# Reading a mostly greasy patch on 4a-hydroxytetrahydrobiopterin dehydratase

What does a binder meet when it lands on this target? The patch it covers is built from three kinds of surface. Strands offer greasy side chains, a loop containing two neighbouring glycines exposes its backbone, and a helix presents an arginine, a phenylalanine and an isoleucine. The target is 4a-hydroxytetrahydrobiopterin dehydratase, an enzyme that helps recycle the cofactor tetrahydrobiopterin. Every structure and every outcome below is computed, and nothing here has been measured.

Target sequence: MLNLLTEVNSEWVLQEDMSIQRAYSFANFAEALAFVNQAGEICETENHHADFSLRWGAATVKIWTHDVGGLTRSDFILAAKIDQL

Now we can name the surface. The target's strands contribute Leu14, Met18 and Ile20. Its loops contribute Trp12, Glu16, and the run Gly69, Gly70, Leu71 and Thr72. Its helices contribute Val68, Arg73, Phe76 and Ile77. What should face such a patch? Greasy side chains suit the greasy parts, and polar ones can hydrogen-bond to exposed loop backbone.

The binder is a small bundle of helices, and it begins here:

Starting design: SNAEYIARIIRLLMQIILKLAKAAAEAEDDKKIEKYEKILQFLQKILRKLLKAESPEAKLQVIRMLRNEVKKSPDMREVFKEFGPELYEKLINQ

Predicted starting complex, target first:
Amino acid sequence: MLNLLTEVNSEWVLQEDMSIQRAYSFANFAEALAFVNQAGEICETENHHADFSLRWGAATVKIWTHDVGGLTRSDFILAAKIDQL
Amino acid sequence: SNAEYIARIIRLLMQIILKLAKAAAEAEDDKKIEKYEKILQFLQKILRKLLKAESPEAKLQVIRMLRNEVKKSPDMREVFKEFGPELYEKLINQ
């Protein structure tokens, strides 16, 4: 299976399931949780929702448009707003 | 070789998908947004078919389908020249 590490923005990575994903590192669990809460608030404001993973010192954000099984403009708008955190 | 050509096309297609999606997100003109989104969805379908195809021959057939669509669509050619000129060259300029 090819490793799909192609990016226009250096931190968001295209996945084989046609999603974009970004991994984040933090000093501890509290900082990771605070990030996920902030990103989740953006998702609610945009009415477009990511999948999150959360563990001690880390979070991953995964964005795609479920209805199309791939990427749309909305996915990149959401990613750009999350990037501003 | 065919394997190297196919791998290069896949890599370039992934790059144009990301660039086009970013351009669609940044665009303010409704007609440009609609054009970019339509082409973005088509290119993602092509990439999905390329990744699922099990033989080099099947992958080359998908690439031939992509080439033909680029040749017949002015909008597709414009997008490829702007966001993926290397891919355009490898599809059109044999």
């Amino acid at each position: 299976m090819l490793n799909l590490l192609t990016e226009v923005n250096s931190e968001w990575v295209l996945q084989e399931d046609m999603s974009i994903q970004r991994a984040y590192s933090f000093a501890n669990f509290a900082e990771a949780l605070a990030f996920v809460n902030q990103a989740g608030e953006i998702c609610e404001t945009e009415n477009h929702h990511a999948d999150f993973s959360l563990r001690w010192g880390a979070a991953t954000v995964k964005i795609w448009t479920h209805d199309v099984g791939g990427l749309t403009r909305s996915d990149f708008i959401l990613a750009a707003k999350i990037d501003q955190l | 070789s065919n394997a190297e050509y196919i791998a290069r096309i896949i890599r370039l297609l992934m790059q144009i998908i990301l660039k086009l999606a970013k351009a669609a997100a940044e665009a303010e003109d409704d007609k440009k947004i609609e054009k970019y989104e339509k082409i973005l969805q088509f290119l993602q379908k092509i990439l999905r078919k390329l990744l699922k195809a099990e033989s080099p021959e099947a992958k080359l057939q998908v690439i031939r389908m992509l080439r033909n669509e680029v040749k017949k669509s002015p909008d597709m050619r414009e997008v490829f020249k702007e966001f993926g000129p290397e891919l355009y060259e490898k599809l059109i300029n044999q």

The model finds no placement of this design on the target that it trusts, so at first we cannot say which residues touch what. Each trial edits the best design so far, which we call the reference.

## Leu18Ser + Ala21Leu

Both residues sit on the binder's helix 1, and neither has a contact we can rely on, because the reference has no trusted placement. One edit swaps a greasy side chain for a small polar one, and the other enlarges an alanine. Give a verdict: tighter, looser, or same binding?

Looser, by prediction, and the reference stays as it was. The variant has no trusted placement either, so contacts cannot explain the drop, and the two edits cannot be told apart.

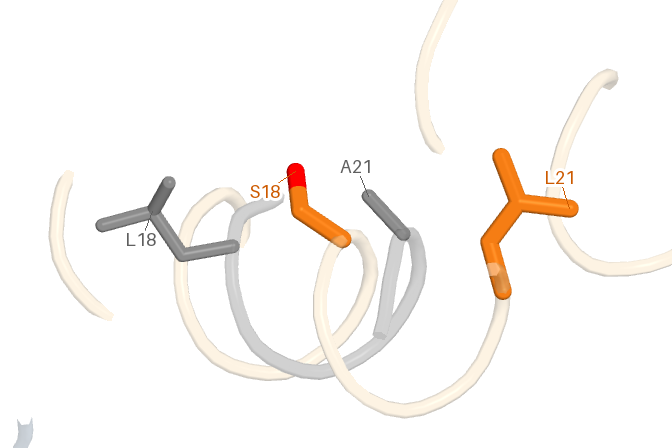
Leu18Ser + Ala21Leu, with the old binder laid onto the new pose, old side chains in gray and new ones in orange; no residue of the target, which would be blue, is close enough to be drawn. These views use one predicted model apiece and draw its polar contacts as dashes; the text goes by what most predictions agree on, which may be fewer bonds.

## Arg11Asp

Arg11 lies earlier on helix 1, again with no reliable contact to report. The edit turns a positive charge into a negative one. Does predicted binding rise?

No, it stays about flat, and the reference is unchanged. With no trusted placement before or after, we have no contacts from which to draw a reason.

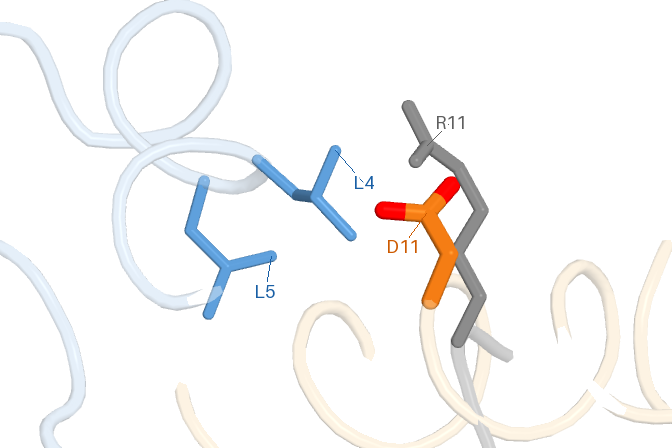
Arg11Asp on the binder, with the target's Leu4 and Leu5 drawn.

## Gln15Asn + Ala24Leu

Two more edits on helix 1: Gln15 is shortened by one carbon, and Ala24 grows into a leucine. The old contacts are still unknown. Does the pair favour binding or disfavour it?

The prediction is that it favours it, plainly, and both edits pass into the reference. The model now trusts a placement. In it, Leu24 lies against the target's Arg73, and its backbone hydrogen-bonds to that same residue, while Asn15 has no steady contact. Leucine's larger greasy surface probably helps, but the edits came together, so the credit stays shared.

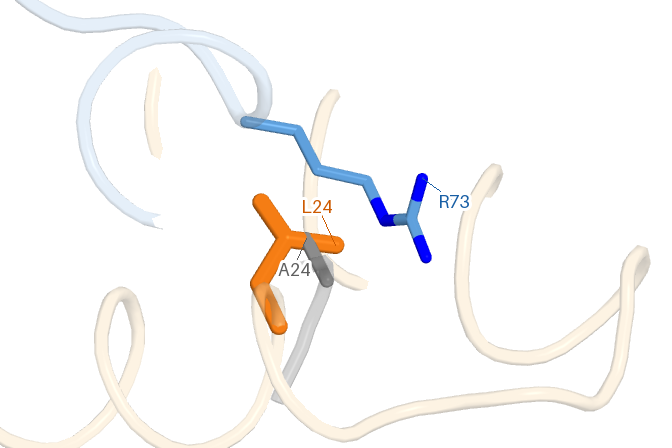
Ala24Leu on the binder, with the target's Arg73 drawn.

## Gln41Asp + Arg48Trp

Now that there is a placement, we can read contacts on helix 2. The side chain of Gln41 hydrogen-bonds to the backbone of the target's Leu71, and Arg48 lightly brushes Met18 and Gly69. Before this pair goes on the order sheet, does it hurt binding to the target?

Yes, predicted binding suffers, and the reference stays. The trusted placement disappears. Aspartate is shorter than glutamine and carries a charge, so it may serve Leu71's backbone less well, but we cannot separate that from the tryptophan's effect.

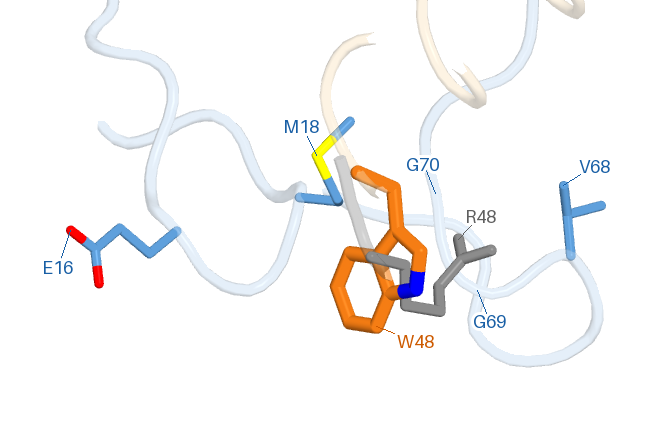
Arg48Trp on the binder, with the target's Glu16, Met18, Val68, Gly69 and Gly70 drawn.

## Leu47Asp

Leu47, also on helix 2, rests against the target's Met18, one greasy side chain on another. Predict what aspartate does to complex formation here.

Complex formation is predicted to be strongly disfavoured, and the reference keeps its leucine. No trusted placement survives. The likely reason is simple: a negative charge is a poor partner for methionine's greasy side chain.

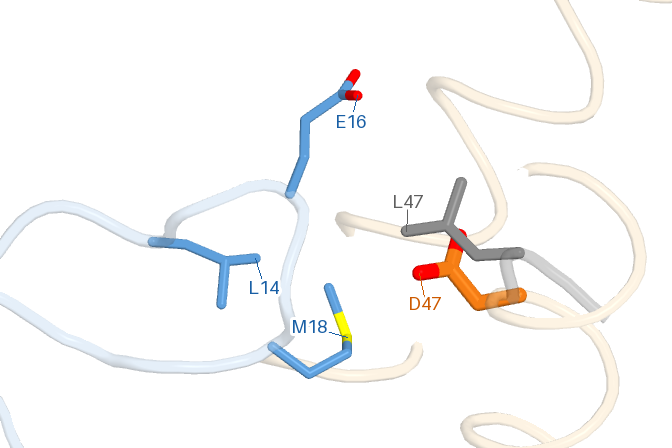
Leu47Asp on the binder, with the target's Leu14, Glu16 and Met18 drawn.

## Asn2Gln

Asn2 sits near the start of helix 1 and makes no steady contact with the target. Glutamine keeps the same chemistry on a slightly longer arm. Can you tell me whether binding gets worse or better?

Most likely neither; the prediction is about level, and the reference does not change. Gln2 has no steady contact either, which fits a mild edit away from the interface.

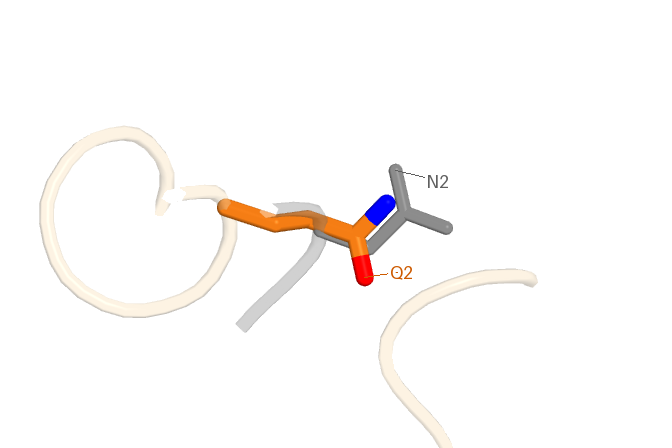
Asn2Gln on the binder; no target residue is close enough to be drawn.

## Met14Ala

The binder's Met14, on helix 1, packs against the target's Leu14. The edit cuts this long greasy side chain down to a single methyl group. Tighter, looser, or same?

Tighter, the model predicts, by a plain margin, and Ala14 joins the reference. Ala14 itself only grazes the target's Leu4 and Leu14. Elsewhere, though, the binder's Leu18 now packs on Phe76, and its Leu40 on Thr72. Perhaps the smaller side chain lets neighbouring residues settle better, so that a contact given up here is repaid there.

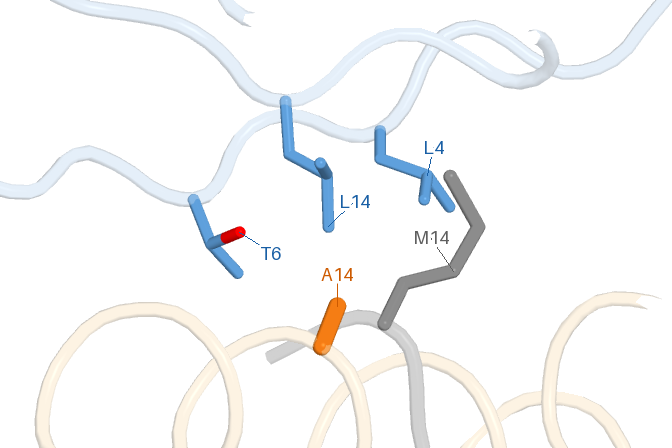
Met14Ala on the binder, with the target's Leu4, Thr6 and Leu14 drawn.

## Ala21Asn

Ala21 is on helix 1, its small side chain lying against the target's Phe76. Asparagine is larger and polar. Does predicted binding rise after the edit?

No, it falls, and by a large amount; the reference keeps Ala21. The trusted placement is lost. A bulkier, polar group beside a phenylalanine ring is a likely culprit, though this trial alone cannot say whether size or polarity matters more.

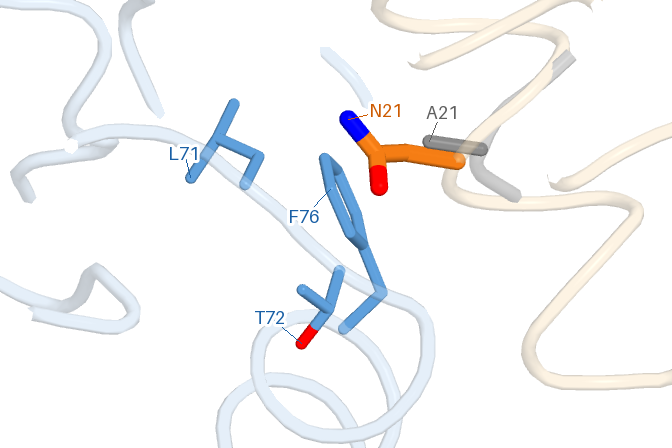
Ala21Asn, with the variant laid onto the earlier design's pose and the target's Leu71, Thr72 and Phe76 drawn.

## Ile9Val + Lys22Ala

Both edits trim helix 1. Ile9 has no steady contact with the target, and Lys22 just grazes Phe76. Is the pair favourable to binding or not?

Neither, it seems: the prediction is about even, and the reference stands. Val9 still has no steady contact, and Ala22 still just grazes Phe76. With so little changed at the interface, a level result is no surprise.

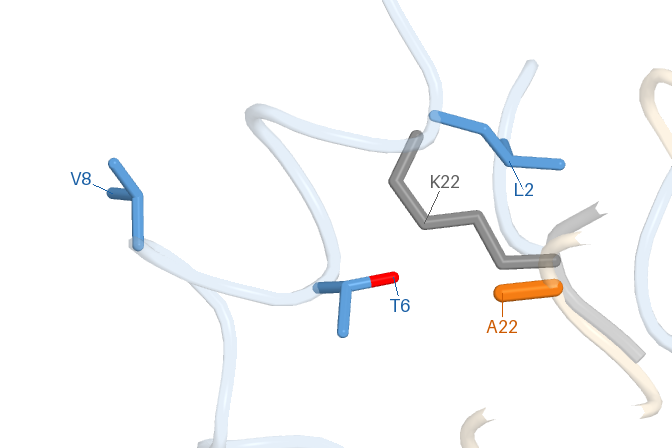
Lys22Ala on the binder, with the target's Leu2, Thr6 and Val8 drawn.

## Ala21Gly

We return to Ala21, still packed on the target's Phe76. This time the side chain is removed altogether. Glycine usually makes a helix less stable, so there is reason to hesitate. Before we order it, does it hurt binding?

No, it is predicted to help, and by a large margin; Gly21 enters the reference. Gly21 merely skims Phe76, and Leu18 loses its packing there. In exchange, Leu40 packs on Phe76 and Gln44 on Met18. The inference is that space matters at this position: with less bulk on helix 1, helix 2 may find a better fit.

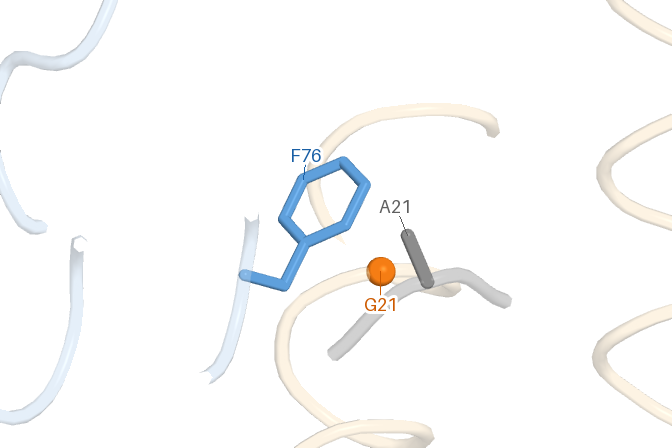
Ala21Gly on the binder, with the target's Phe76 drawn.

## Leu24Glu + Ala25Lys

On helix 1, Leu24 packs on the target's Arg73 and hydrogen-bonds to it through its backbone. Next door, Ala25 packs on Phe76 and Ile77. Two charged side chains now replace them, one negative and one positive. What do you predict for complex formation?

It is predicted to be strongly disfavoured, so the reference holds. A glutamate near an arginine might look tempting, yet no trusted placement remains. Putting charge where greasy contacts were is the probable fault, though the pair does not show which edit costs more.

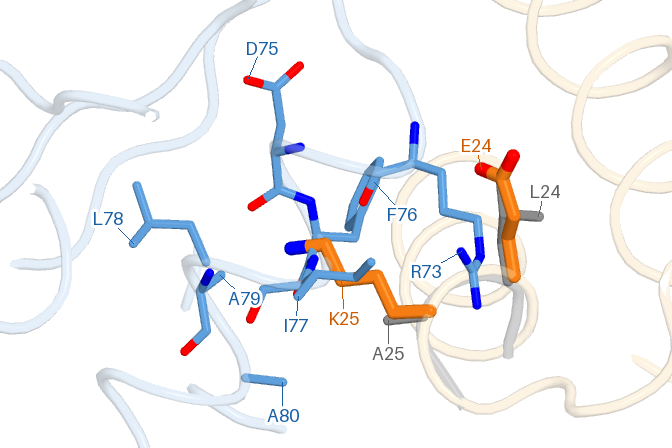
Leu24Glu + Ala25Lys, with the variant laid onto the earlier design's pose and the target's Arg73, Asp75, Phe76, Ile77, Leu78, Ala79 and Ala80 drawn.

## Glu54Lys

Glu54 lies in a loop of the binder, without steady contact to the target. The edit reverses its charge. Would you expect binding to get worse or better?

Most likely neither: the prediction is about the same, and the reference is kept. Lys54 makes no steady contact either, so the reversed charge appears to have no close partner to please or offend.

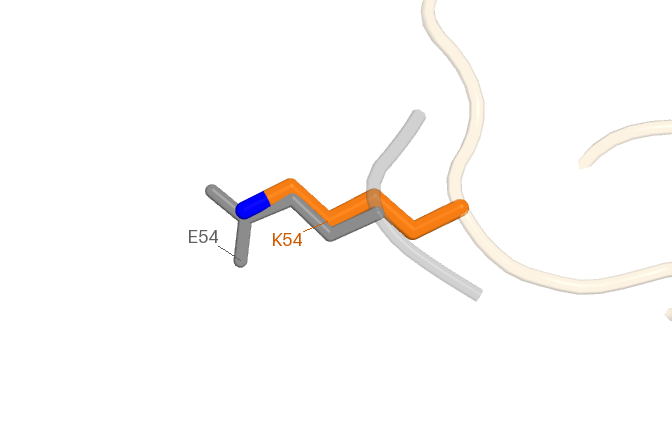
Glu54Lys on the binder; no target residue is close enough to be drawn.

## Pro56Ile

Pro56 belongs to helix 3 and has no steady contact with the target. Isoleucine is greasier and lacks proline's ring. Is the binding tighter, looser, or the same?

About the same, as far as the model can tell, and the reference remains. Ile56 finds no steady contact, so its extra greasy surface probably goes unused by the target.

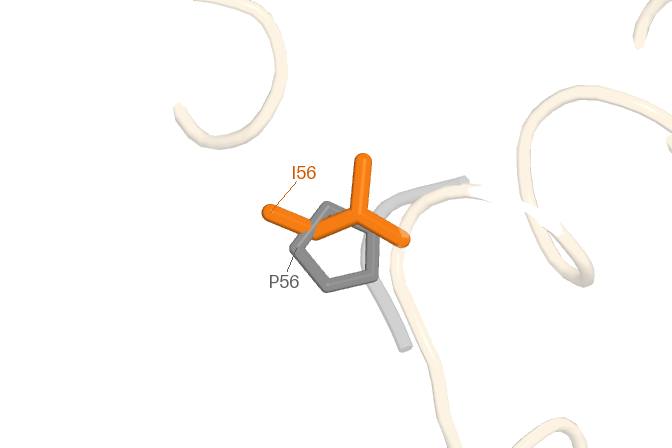
Pro56Ile on the binder; no target residue is close enough to be drawn.

## Gly21Leu + Leu24Ala

This pair moves bulk along helix 1. Gly21 skims the target's Phe76, while Leu24 packs on Arg73 and hydrogen-bonds to it through its backbone. Does binding rise when the large side chain shifts from one position to the other?

No, it is predicted to fall a long way, and the reference is untouched. The trusted placement goes. Both changes could contribute, bulk added near Phe76 and greasy surface removed near Arg73, and this trial cannot divide the blame.

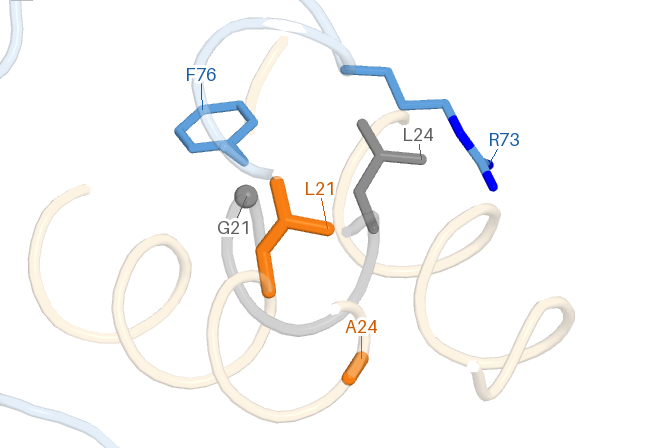
Gly21Leu + Leu24Ala on the binder, with the target's Arg73 and Phe76 drawn.

## Leu24Gln + Arg48Met

Leu24 has the Arg73 contacts we have just met. On helix 2, Arg48 packs on the target's Met18, and its side chain hydrogen-bonds to the backbone of Gly69. Does this pair favour binding or disfavour it?

It disfavours it, and heavily, according to the prediction; the reference stays. Gln24 keeps both the packing and the backbone hydrogen bond, and Met48 still packs on Met18. The hydrogen bond to Gly69 is gone, as methionine's side chain is a poor replacement for arginine's. Glu37 also loses its hydrogen bond to Arg73's backbone, and Leu40 its packing on Thr72 and Phe76. Which edit sets off these losses is unclear.

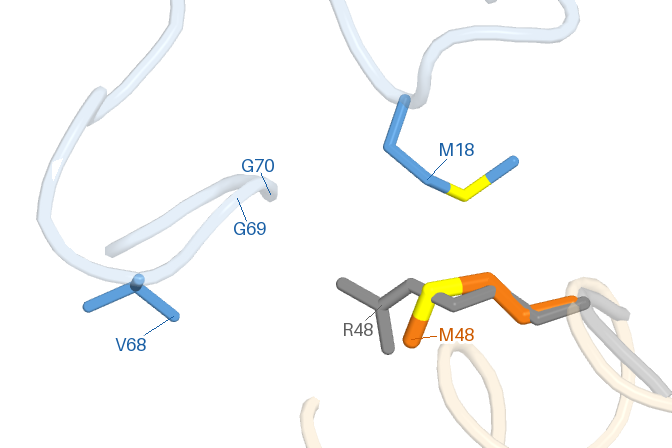
Arg48Met on the binder, with the target's Met18, Val68, Gly69 and Gly70 drawn.

## Leu18Tyr

Leu18, on helix 1, packs on the target's Leu14. Tyrosine brings a large ring and a hydroxyl group. Before it goes on the order sheet, does it hurt binding?

Yes, binding is predicted to suffer, plainly, and Leu18 stays in the reference. Yet the contacts look richer: Tyr18 packs on Leu5, Ser10, Trp12 and Phe76 and hydrogen-bonds to Ser10, while the binder's Asn15 packs on Leu5. The contacts do not explain the loss, a useful warning that more touching need not mean better binding.

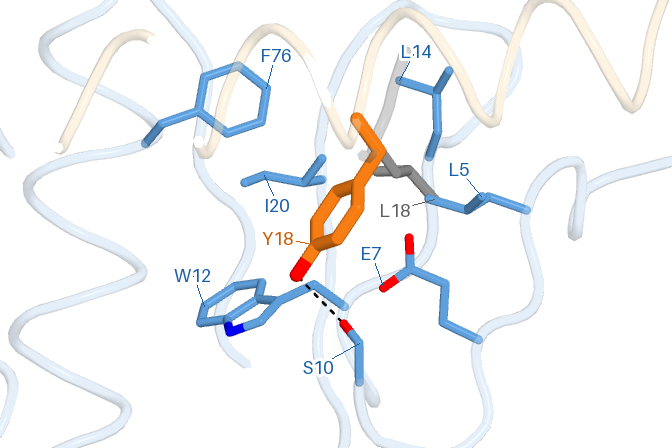
Leu18Tyr on the binder, with the target's Leu5, Glu7, Ser10, Trp12, Leu14, Ile20 and Phe76 drawn.

## Leu43Ile

Leu43 is on helix 2 but has no steady contact with the target. Isoleucine holds the same number of carbons in a different shape. What should happen to complex formation?

It is predicted to be about unaffected, and the reference does not move. Ile43 makes no steady contact. Leu18 loses its packing on the target's Leu14, yet the outcome stays level, so that one contact may not count for much.

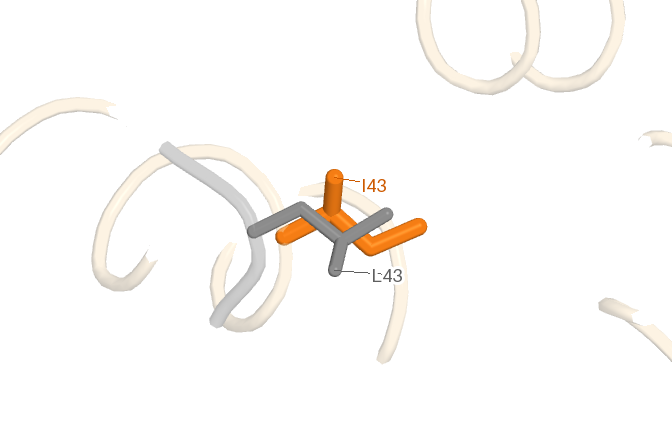
Leu43Ile on the binder; no target residue is close enough to be drawn.

## Leu51Trp

Farther along helix 2, Leu51 packs on the target's Glu16. Tryptophan offers a much wider surface. Does binding get worse or better?

Most likely neither; the prediction is about equal, and the reference keeps leucine. Trp51 packs on Gln15, Glu16 and Met18, a broader reach with no predicted gain. The added contacts are perhaps weak ones, since the ring's neighbours include polar side chains.

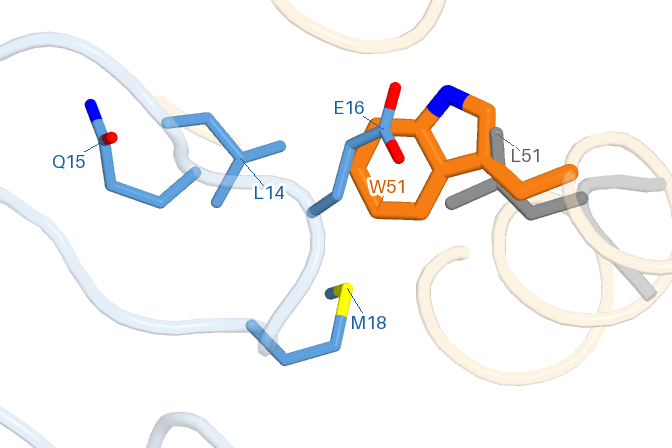
Leu51Trp on the binder, with the target's Leu14, Gln15, Glu16 and Met18 drawn.

## Leu40Phe

Leu40, on helix 2, packs on the target's Thr72 and Phe76. Phenylalanine is bulkier and could stack ring against ring. Is the result tighter, looser, or the same?

Looser, by a plain margin in the prediction, and the reference keeps Leu40. Phe40 does touch Leu71 as well as Thr72 and Phe76, and Leu18 packs on Phe76. But Gln44 loses its packing on Met18, and Arg48 its hydrogen bond to Gly69's backbone. The larger ring may disturb its neighbours on helix 2.

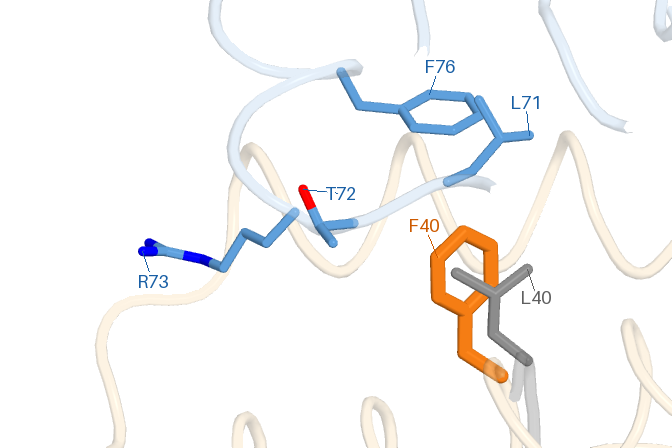
Leu40Phe on the binder, with the target's Leu71, Thr72, Arg73 and Phe76 drawn.

## The design that stands, and what this target wants

The best design overall is the reference as Ala21Gly left it. It carries Met14Ala, Gln15Asn, Ala21Gly and Ala24Leu, and is predicted to bind far better than the starting design.

Final design: SNAEYIARIIRLLANIILKLGKALAEAEDDKKIEKYEKILQFLQKILRKLLKAESPEAKLQVIRMLRNEVKKSPDMREVFKEFGPELYEKLINQ

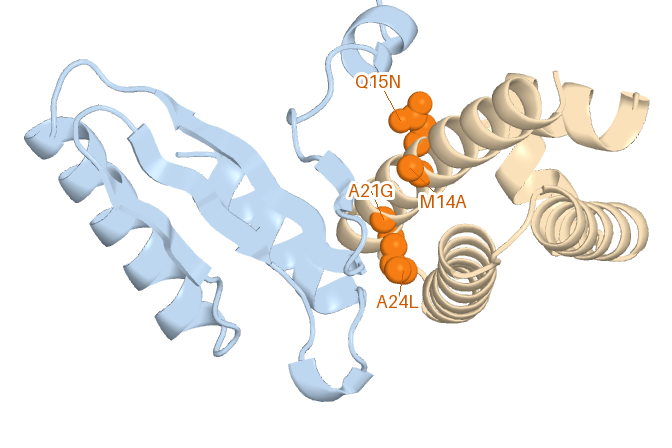
The whole final complex, with the target in pale blue, the binder in pale orange, and the side chains that differ from the start as orange spheres.

So what do the predictions favor? On helix 1, keep side chains small where the helix comes close. Position 21 is the clearest case: glycine beats alanine, asparagine fails alone, and leucine appears only in losing pairs. Alanine also beats methionine at 14. At 18, leucine does better than tyrosine. At 24, leucine suits Arg73; glutamate, alanine and glutamine all fare worse there, though always alongside a second edit. Ala25, against Phe76 and Ile77, is best left small and uncharged, with the same caution.

On helix 2, the greasy contacts call for leucine at 40 and 47. Phenylalanine is too much at 40, and a charge at 47 is costly. Position 51 accepts leucine or tryptophan. Polar side chains serve the loop: Gln41 and Gln44 hydrogen-bond to the backbone of Leu71, Arg48 to that of Gly69, and Glu37 to that of Arg73. Replacing Gln41 or Arg48 looks unwise, although those edits were tried only in pairs.

Away from the interface, at 2, 43, 54 and 56, the edits tried change little. What should you avoid? Charge set against greasy surface, bulk at position 21, and the belief that a larger side chain with more contacts must bind better.